# Minibinder mutations against a CheW-like domain-containing protein

The target was a CheW-like domain-containing protein from Chloroflexota.

Target sequence: MVQSSATIDTELPLLLEVQTAQRLYLVPRSHVDYLVKYASATLPERDARGRPVVGCELGALLDPSDLGLPPRNHALTVALRRRTVAMLVARVTNLTAPGPIQPLGPLLTPRLARPWLLGAVVIADSPVLVLDLRRIAADVALGVV

Starting minibinder: MSFEEIVDELREKYGPAAAALYRMLVDGPKDAYQRSILRNQFGDMSAEDFERAFREWEAEQSS

Folding the sequences together gives this model.
């Protein structure tokens, strides 16, 4: 019986590599209910359970210069109590476990414009942002963005 | 305290993400992604503002 390798692998967070038109972000797989590719940028009015679908351009929320840039026909879907939020992105490329999510700490966390980051994974001395997609979805659903 | 000493202390106290962001503030963003991070996630935070916050935090921990 081979237990140890599988057990070790389940301790690291599984992250999706999410590409917007211009940027790369990481999103915990556990934050996403399902991935959808649309034939066009047209979202259904309701999901399979009858909840209204609200779309947003994830790239534009995180960087306004992304607004309206193609492609935007993939979605990360977050199902909330009263609606489903479809986060439009250019592509979801990989599911990886690149390492633990490094928190931003007490110096940086209060200075965030929005509470939308879980932290970062540092690659080659550069931070790659890890998004709190559930919080972003909640804010979109409430109309505060 | 030198730039590299501050970077090392941030890494030790708060981890590599804080250290990387401080380096980005002082050296400037090396590409559009880093510029986007500073502008869109942290607003108008400058290296001077970050250094002041760091020194204030240190003083609070020692009191």
């Amino acid at each position: 019986m081979v237990q140890s390798s599988a057990t070790i692998d389940t301790e690291l967070p599984l992250l999706l590599e999410v590409q917007t038109a211009q940027r790369l972000y990481l999103v915990p797989r556990s934050h996403v209910d399902y991935l959808v590719k649309y034939a066009s940028a047209t979202l259904p009015e309701r999901d399979a359970r009858g909840r209204p679908v609200v779309g947003c351009e994830l790239g534009a929320l995180l960087d306004p210069s992304d607004l309206g840039l193609p492609p935007r026909n993939h979605a990360l879907t977050v199902a909330l109590r009263r609606r489903t939020v479809a986060m439009l992105v250019a592509r979801v490329t990989n599911l990886t476990a690149p390492g633990p999510i490094q928190p931003l700490g007490p110096l940086l966390t209060p200075r965030l414009a929005r509470p939308w980051l879980l932290g970062a994974v540092v690659i080659a001395d550069s931070p790659v942002l890890v998004l709190d997609l559930r919080r972003i979805a909640a804010d979109v659903a409430l109309g505060v963005v | 305290m030198s730039f590299e000493e501050i970077v090392d202390e941030l890494r030790e106290k708060y981890g590599p993400a804080a250290a990387a962001l401080y380096r980005m503030l002082v050296d400037g963003p090396k590409d559009a992604y880093q510029r986007s991070i500073l502008r869109n996630q942290f607003g108008d935070m400058s290296a001077e503002d970050f250094e002041r916050a760091f020194r204030e935090w240190e003083a609070e921990q020692s009191s």

Binding was never measured, and all structures and effects described here came from computational prediction.

## Helices 2 and 3

The first design changed the binder's asparagine 40 to aspartate. In helix 3, Asn40 had rested against the target's Asp63 and hydrogen-bonded to it. The modelled interaction became much weaker than with the starting sequence, and the binder could no longer be placed reliably. Aspartate cannot donate a hydrogen bond as the amide can, and its negative charge probably repelled Asp63.

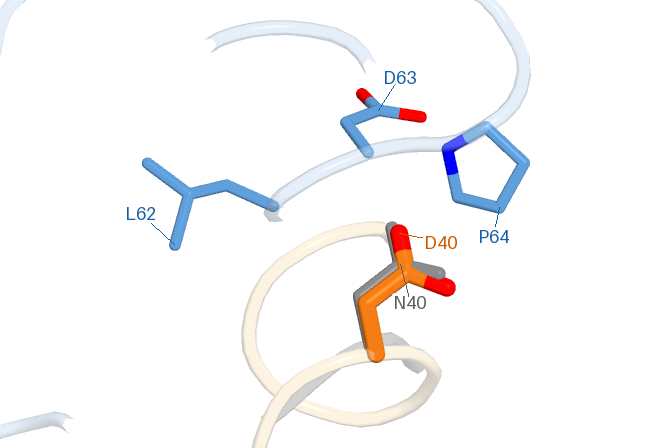
Asparagine 40 (gray) to aspartate (orange), with the target's Leu62, Asp63 and Pro64 in blue. Here and below, any dashes link polar atoms that lie close in one sampled model; some don't hold up in repeat predictions, and the text doesn't count them.

In helix 2, alanine 17 was mutated to glutamate. The alanine had only grazed the target's Gln102, Pro103, Leu104, Ala120 and Val122. This design had a far weaker modelled interaction. Glu17 lay against target residues Ala120, Val121 and Val122, but the binder's Pro16 left Gln102, its Lys30 lost a hydrogen bond to the target's Ser126, and its Tyr33 traded a bond to the target backbone at Leu24 for one at Pro127. A long, charged side chain on this mostly nonpolar patch may have pushed the binder out of register.

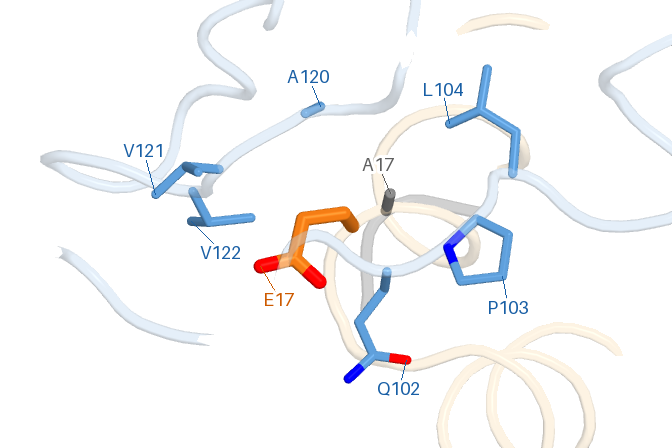
Alanine 17 to glutamate, with the target's Gln102 to Leu104 and Ala120 to Val122.

Isoleucine 37, a helix 3 residue that sat against the target's Leu129, was changed to lysine. The modelled interaction weakened sharply, leaving no dependable arrangement of the complex. The likely cost was trading a branched hydrocarbon for a charge that would be hard to bury beside a leucine.

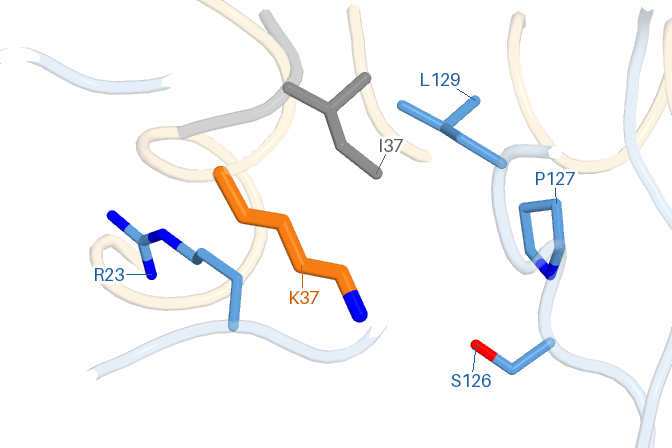
Isoleucine 37 to lysine, with the target's Arg23, Ser126, Pro127 and Leu129.

Another helix 3 mutation took alanine 32 to valine, at a position that just brushed the target's Arg23. The result was a much weaker modelled interaction. No trustworthy binding geometry emerged, and so slight an original contact did not explain the loss. One possibility is that valine, which branches close to the backbone, suited the helix less well than alanine.

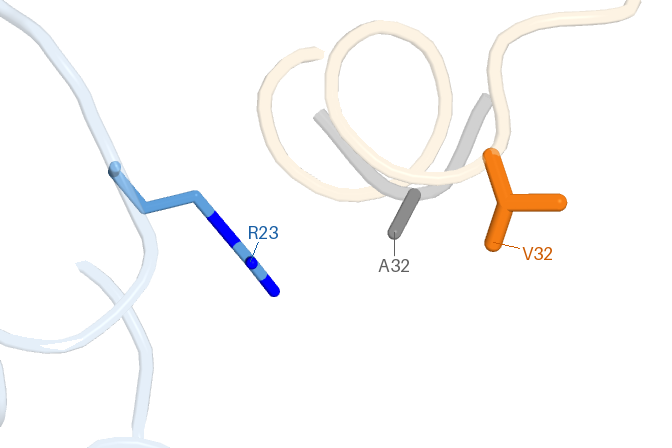
Alanine 32 to valine, beside the target's Arg23.

## Helix 4, helix 3 and the loop at position 30

In helix 4, tryptophan 57 was mutated to phenylalanine. The tryptophan had leaned on the target's Leu107. The modelled interaction got stronger, and this design became the parent sequence. Phe57 settled against the target's Pro106, while the binder's Leu21 lost contact with the target's Pro127. The smaller ring may have fitted this nonpolar stretch more comfortably than the bulky indole.

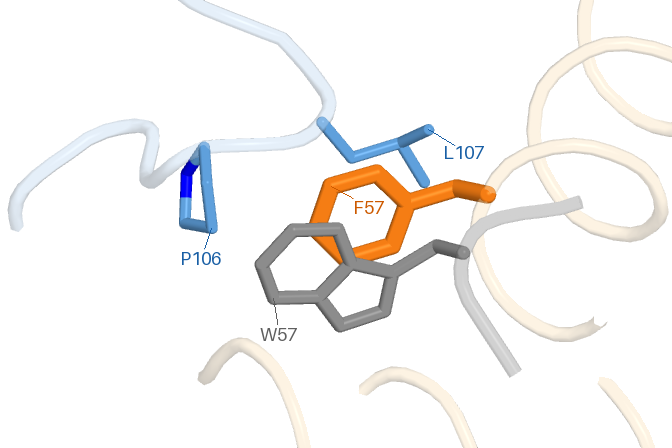
Tryptophan 57 to phenylalanine, with the target's Pro106 and Leu107.

On that parent sequence, serine 36 was changed to glutamine. From helix 3, the serine had touched the target's Arg23 and hydrogen-bonded to its Asp63. A large weakening of the modelled interaction followed. Gln36 kept the Arg23 contact but not the bond to Asp63, and the binder's Tyr33 lost its hold on the target's Val128 and Leu129 backbone. Glutamine was probably too long for a gap that a short hydroxyl side chain could bridge.

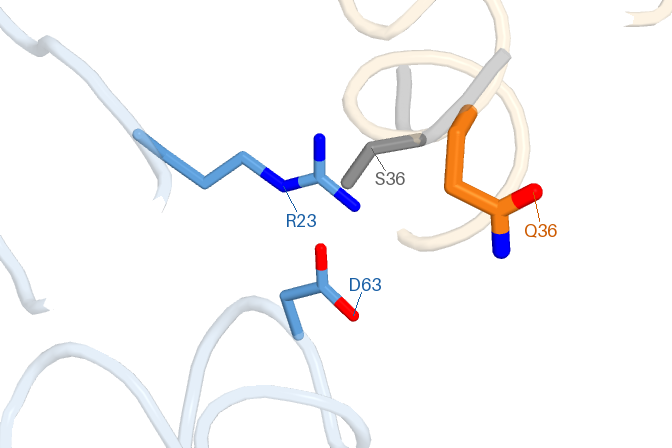
Serine 36 to glutamine, with the target's Arg23 and Asp63.

Lysine 30, in the loop before helix 3, was mutated to arginine. In this parent sequence it made only marginal contact with the target's Ser126. The modelled interaction came out far weaker. Arg30 found no lasting partner, the contacts of helix 2 were rearranged, and the binder's Tyr33 again let go of the target's Val128 and Leu129. Positive charge alone was apparently not enough, although the lysine's faint contact left the size of the effect unexplained.

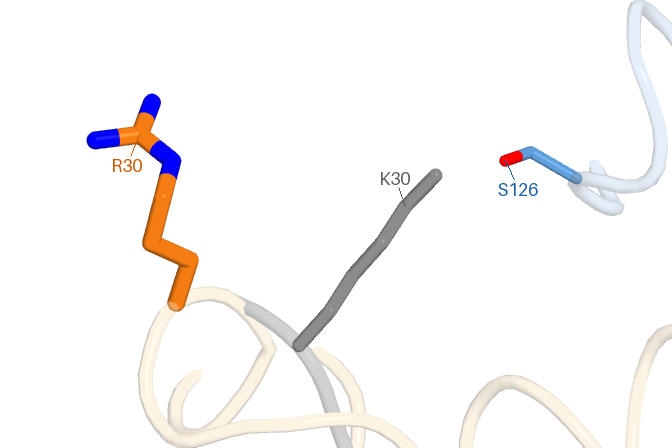
Lysine 30 to arginine, with the target's Ser126.

## Helices 1 and 2 and the following loop

The next design changed alanine 18 to aspartate in helix 2, where the methyl group had scarcely reached the target's Leu108. This strengthened the modelled interaction, so Asp18 joined Phe57 in the parent sequence. The aspartate hydrogen-bonded to the backbone of the target's Gly105 and lay against Leu108. The binder's Ala17, Met45 and Phe57 also gained contacts with the target's Gln102, Leu108 and Leu107, respectively. A short polar side chain probably helped by engaging backbone that a methyl group could not bond to.

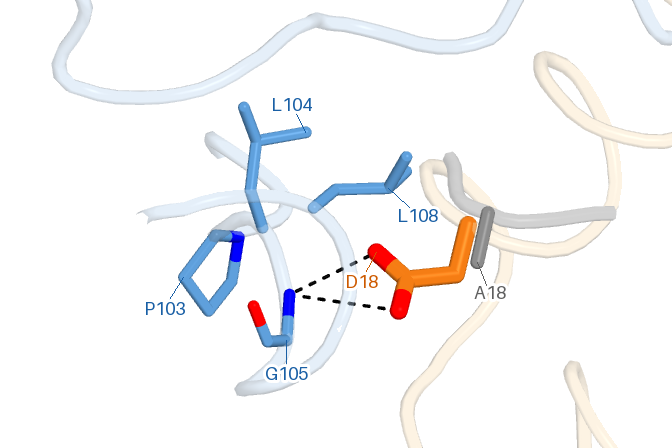
Alanine 18 to aspartate, with the target's Pro103, Leu104, Gly105 and Leu108.

In the loop, lysine 30 was then changed to leucine. In the new parent sequence, the lysine hydrogen-bonded to the target's Ser126. The modelled interaction was greatly weakened. Leu30 made no consistent contact, the binder's Tyr33 lost the target's Leu24 and Val128, and its Gln41 came off the target's Leu129. As with arginine, the loop mutation seemed to disturb the seating of helix 3.

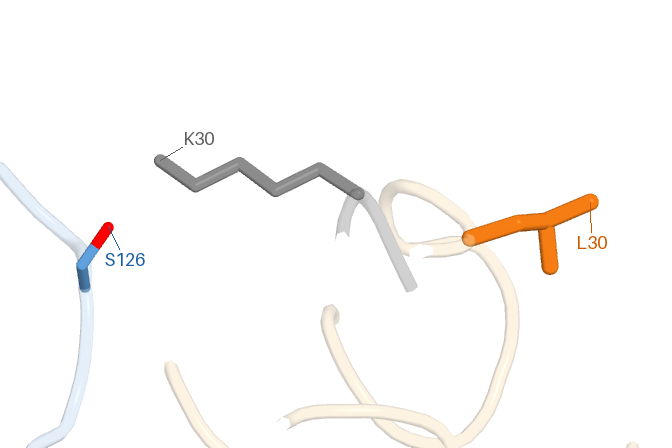
Lysine 30 to leucine, with the target's Ser126.

Glutamate 9, a helix 1 residue with no regular contact with the target, was mutated to arginine. The strength of the modelled interaction stayed about the same, and the parent sequence was kept. Arg9 did not engage the target either, which presumably explains why reversing the charge mattered so little.

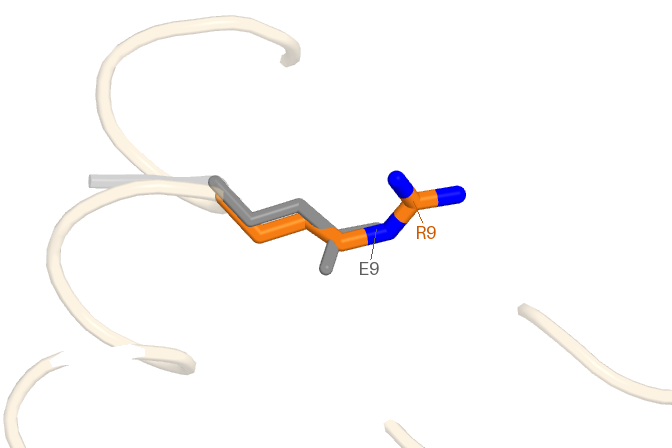
Glutamate 9 to arginine, with no target residue near enough to be drawn.

In helix 2, leucine 21 was changed to lysine. The leucine had nestled against the target's Leu108 and Pro127. With lysine, the modelled interaction was much weaker and the binder's position became uncertain. As at position 37, a charged group was probably being forced onto a hydrophobic surface with nothing to compensate for its lost water.

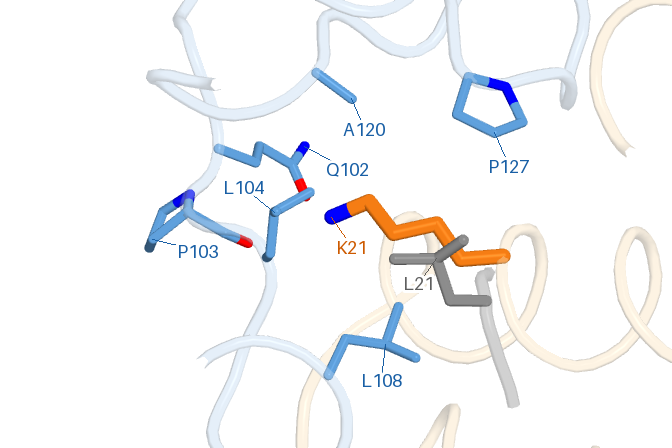
Leucine 21 to lysine, with target residues including Leu104, Leu108, Ala120 and Pro127.

## Where the loop meets helix 3

Tyrosine 33 was mutated to phenylalanine. This helix 3 residue had contacted the target's Arg23 and Val128 and hydrogen-bonded to the target backbone at Leu24 and Leu129. The modelled interaction weakened greatly. Phe33 lay against the target's Gln22 and Arg23, bonding to Arg23 through its own backbone, while the binder's Ser36 lost its contact with that arginine. The rigid ring, without a hydroxyl to anchor it, may have favored a different position and shifted the helix with it.

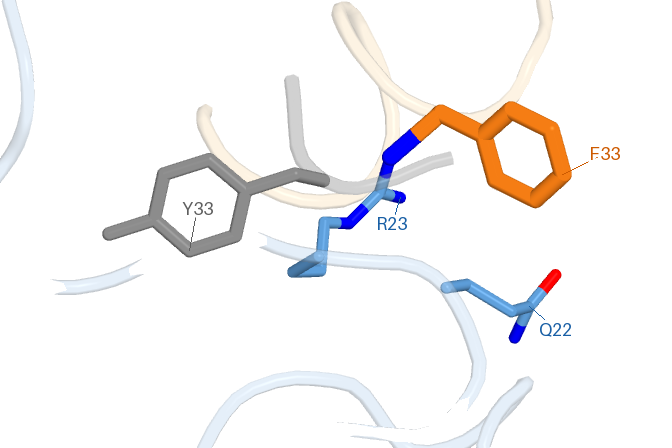
Tyrosine 33 to phenylalanine, with the old binder overlaid on the new pose beside the target's Gln22 and Arg23.

Lysine 30, the loop residue bonded to the target's Ser126, was next changed to serine. The outcome was a far weaker modelled interaction. Ser30 had no stable partner, and although the binder's Ser36 gained a hydrogen bond to the target's Arg23, its Tyr33 lost the target's Leu24, Val128 and Leu129. Charged, nonpolar and small polar replacements had all disturbed Tyr33, suggesting that lysine helped position this end of the interface.

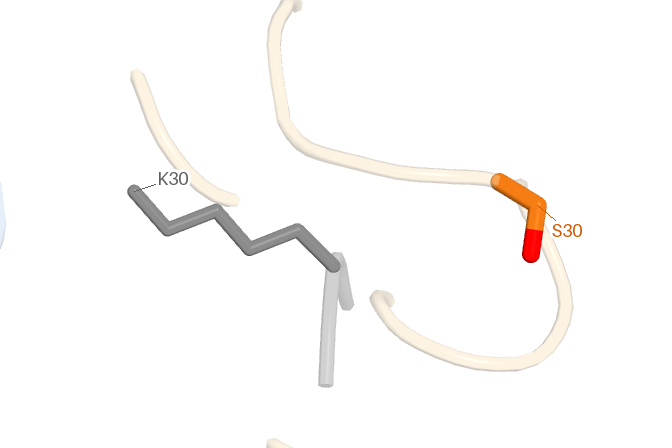
Lysine 30 to serine, with the old binder overlaid on the new pose and no target residue near enough to be drawn.

## Along the target from Leu104 to Arg111

In helix 4, aspartate 49 was mutated to glutamate. The aspartate had made glancing contact with the target's Arg111. The modelled interaction was essentially unchanged, and the mutation was not carried forward. Glu49 still only skimmed Arg111, and the binder's Met45 lost contact with the target's Leu108. The extra reach apparently produced no firm salt bridge.

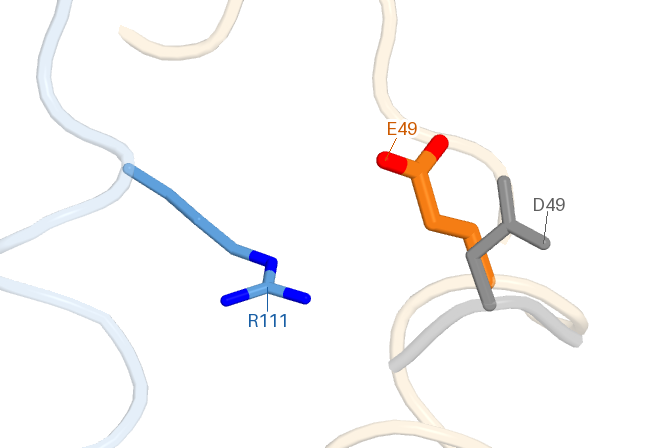
Aspartate 49 to glutamate, with the target's Arg111.

Aspartate 18 was then changed to threonine. From helix 2, the aspartate had bonded to the backbone of the target's Gly105 and touched its Leu108. The modelled interaction grew stronger, and Thr18 replaced Asp18 in the parent sequence. Threonine hydrogen-bonded to the target backbone at Leu104 instead. The binder's Tyr14 gained contact with the target's Leu107, while its Met45 left Leu108. Threonine probably kept the benefit of a backbone bond without the cost of a charge among nonpolar residues.

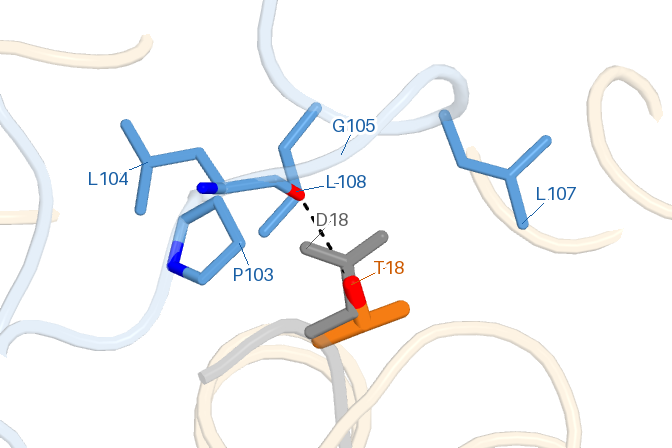
Aspartate 18 to threonine, with the target's Pro103, Leu104, Gly105, Leu107 and Leu108.

Phenylalanine 50, which reached from helix 4 to cover the target's Leu107 and Leu108, was mutated to proline. The modelled interaction became much weaker. Pro50 had no persistent contact with the target. Some new packing appeared on helices 1 and 2, but the binder's Tyr14, Met24 and Lys30 lost the target's Leu107, Pro127 and Ser126, respectively. Both the missing aromatic surface and proline's tendency to distort a helix could have contributed.

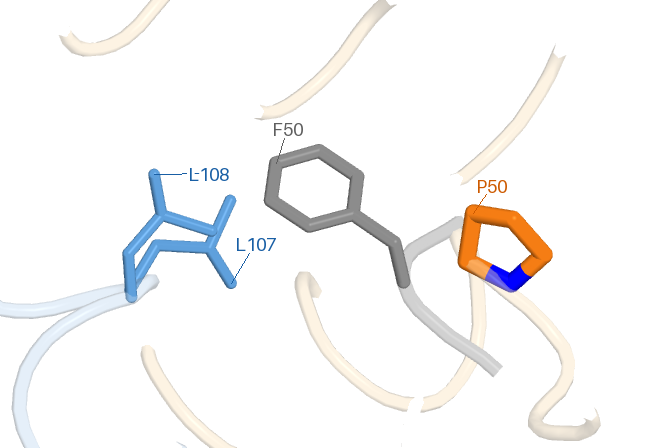
Phenylalanine 50 to proline, with the target's Leu107 and Leu108.

Further along helix 4, phenylalanine 57 was changed to methionine. The ring had rested on the target's Pro106 and Leu107. The modelled interaction held roughly steady, and Phe57 stayed in the parent sequence. Met57 touched the same residues, so the site seemed to need nonpolar bulk of about this size more than an aromatic ring.

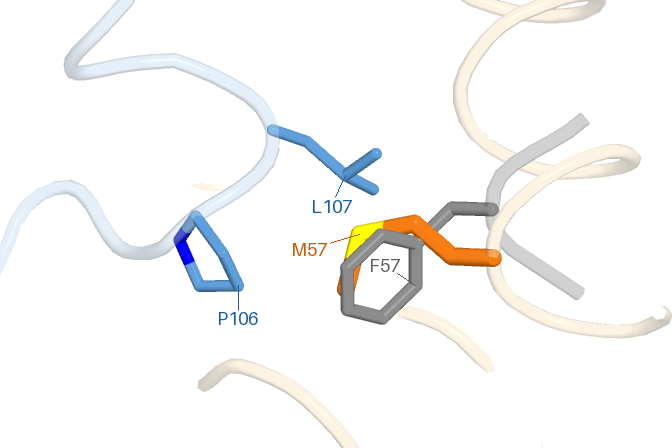
Phenylalanine 57 to methionine, with the target's Pro106 and Leu107.

## Helices 3 and 1

In helix 3, tyrosine 33 was mutated to methionine. The tyrosine had lain against the target's Arg23 and Val128, with hydrogen bonds to the backbone of its Leu24 and Leu129. The modelled interaction was about as strong as before, and the parent sequence was retained. Met33 contacted the target's Arg23 and Tyr25. The tyrosine's hydrogen bonds were gone, as was the bond from the binder's Lys30 to the target's Ser126, so none of these appeared indispensable. Flexible methionine may have found compensating packing that the rigid phenylalanine could not.

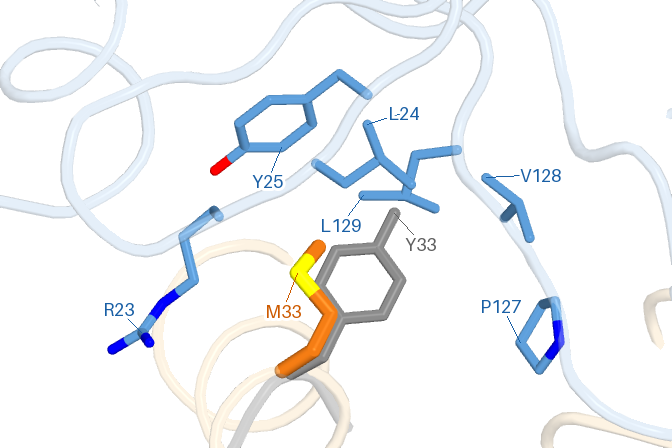
Tyrosine 33 to methionine, with the target's Arg23 to Tyr25 and Pro127 to Leu129.

Leucine 10 was changed to glutamine in helix 1, where it had lightly touched the target's Leu107. This gave a much weaker modelled interaction. Gln10 made no sustained contact. The binder's Tyr14 left Leu107 for the target's Gly105 and its Ala17 gained contacts, while its Thr18 and Met24 lost the target's Leu104 and Pro127. Leu10 may have mattered mainly by supporting the binder's own helix packing, a role less suited to a polar side chain.

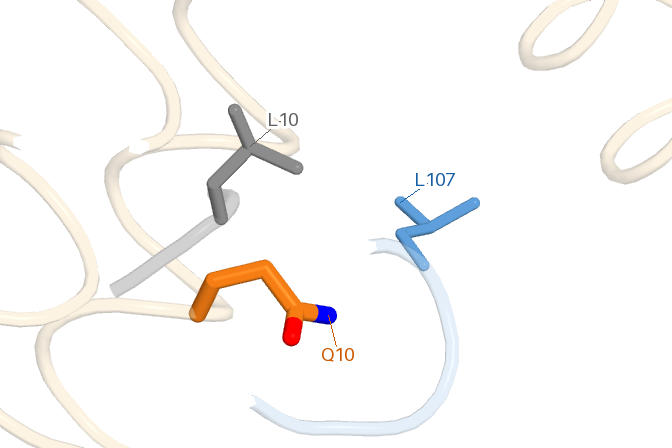
Leucine 10 to glutamine, with the target's Leu107.

## The whole interface

The best design carried tryptophan 57 to phenylalanine and alanine 18 to threonine, the latter reached by way of aspartate. Its modelled interaction was much stronger than that of the starting minibinder, and its interface was predicted with confidence.

Final sequence: MSFEEIVDELREKYGPATAALYRMLVDGPKDAYQRSILRNQFGDMSAEDFERAFREFEAEQSS

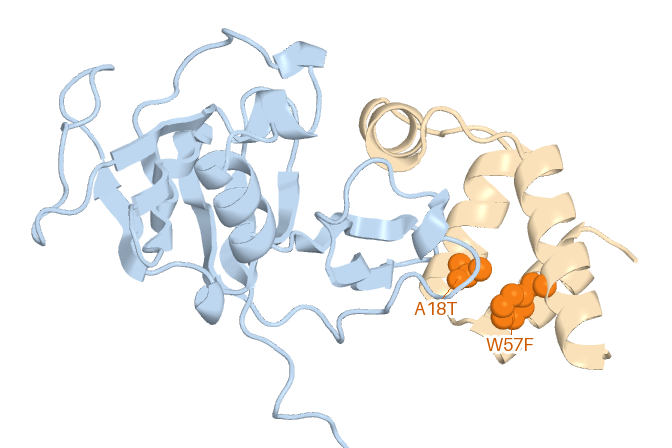
The final complex, with the target in pale blue, the binder in pale orange and the mutated side chains Thr18 and Phe57 as orange spheres.

The predictions favored a binder that covered the target's hydrophobic surfaces with nonpolar side chains. Binder residues Tyr14, Leu21, Phe42, Phe50, Phe54 and Phe57 surrounded the target's Pro106 to Leu108, while Leu21, Met24 and Ile37 met the target strand from Pro127 to Leu129. At position 57, phenylalanine was preferred to tryptophan, and methionine served about equally well. Tyr14, Met24, Phe42 and Phe54 were never varied, so their roles rested on contacts alone, as did that of Gln41, which bonded to the target backbone.

Among polar contacts, the predictions favored a short side chain at binder position 18 that could bond to the target backbone, with threonine ahead of aspartate, and the compact, neutral Ser36 and Asn40 facing the target's Asp63. Binder position 33 accepted tyrosine or methionine but not phenylalanine, and lysine was preferred to every replacement tried at position 30.

The models disfavored lysine at binder positions 21 and 37, a negative charge opposite the target's Asp63, the larger residues tried at 17, 32 and 36, proline at 50 and glutamine at 10. Mutations at the peripheral positions 9 and 49 made little difference, but Leu10, Ala17 and Ala32 showed that slight contact with the target did not make a binder residue free to change.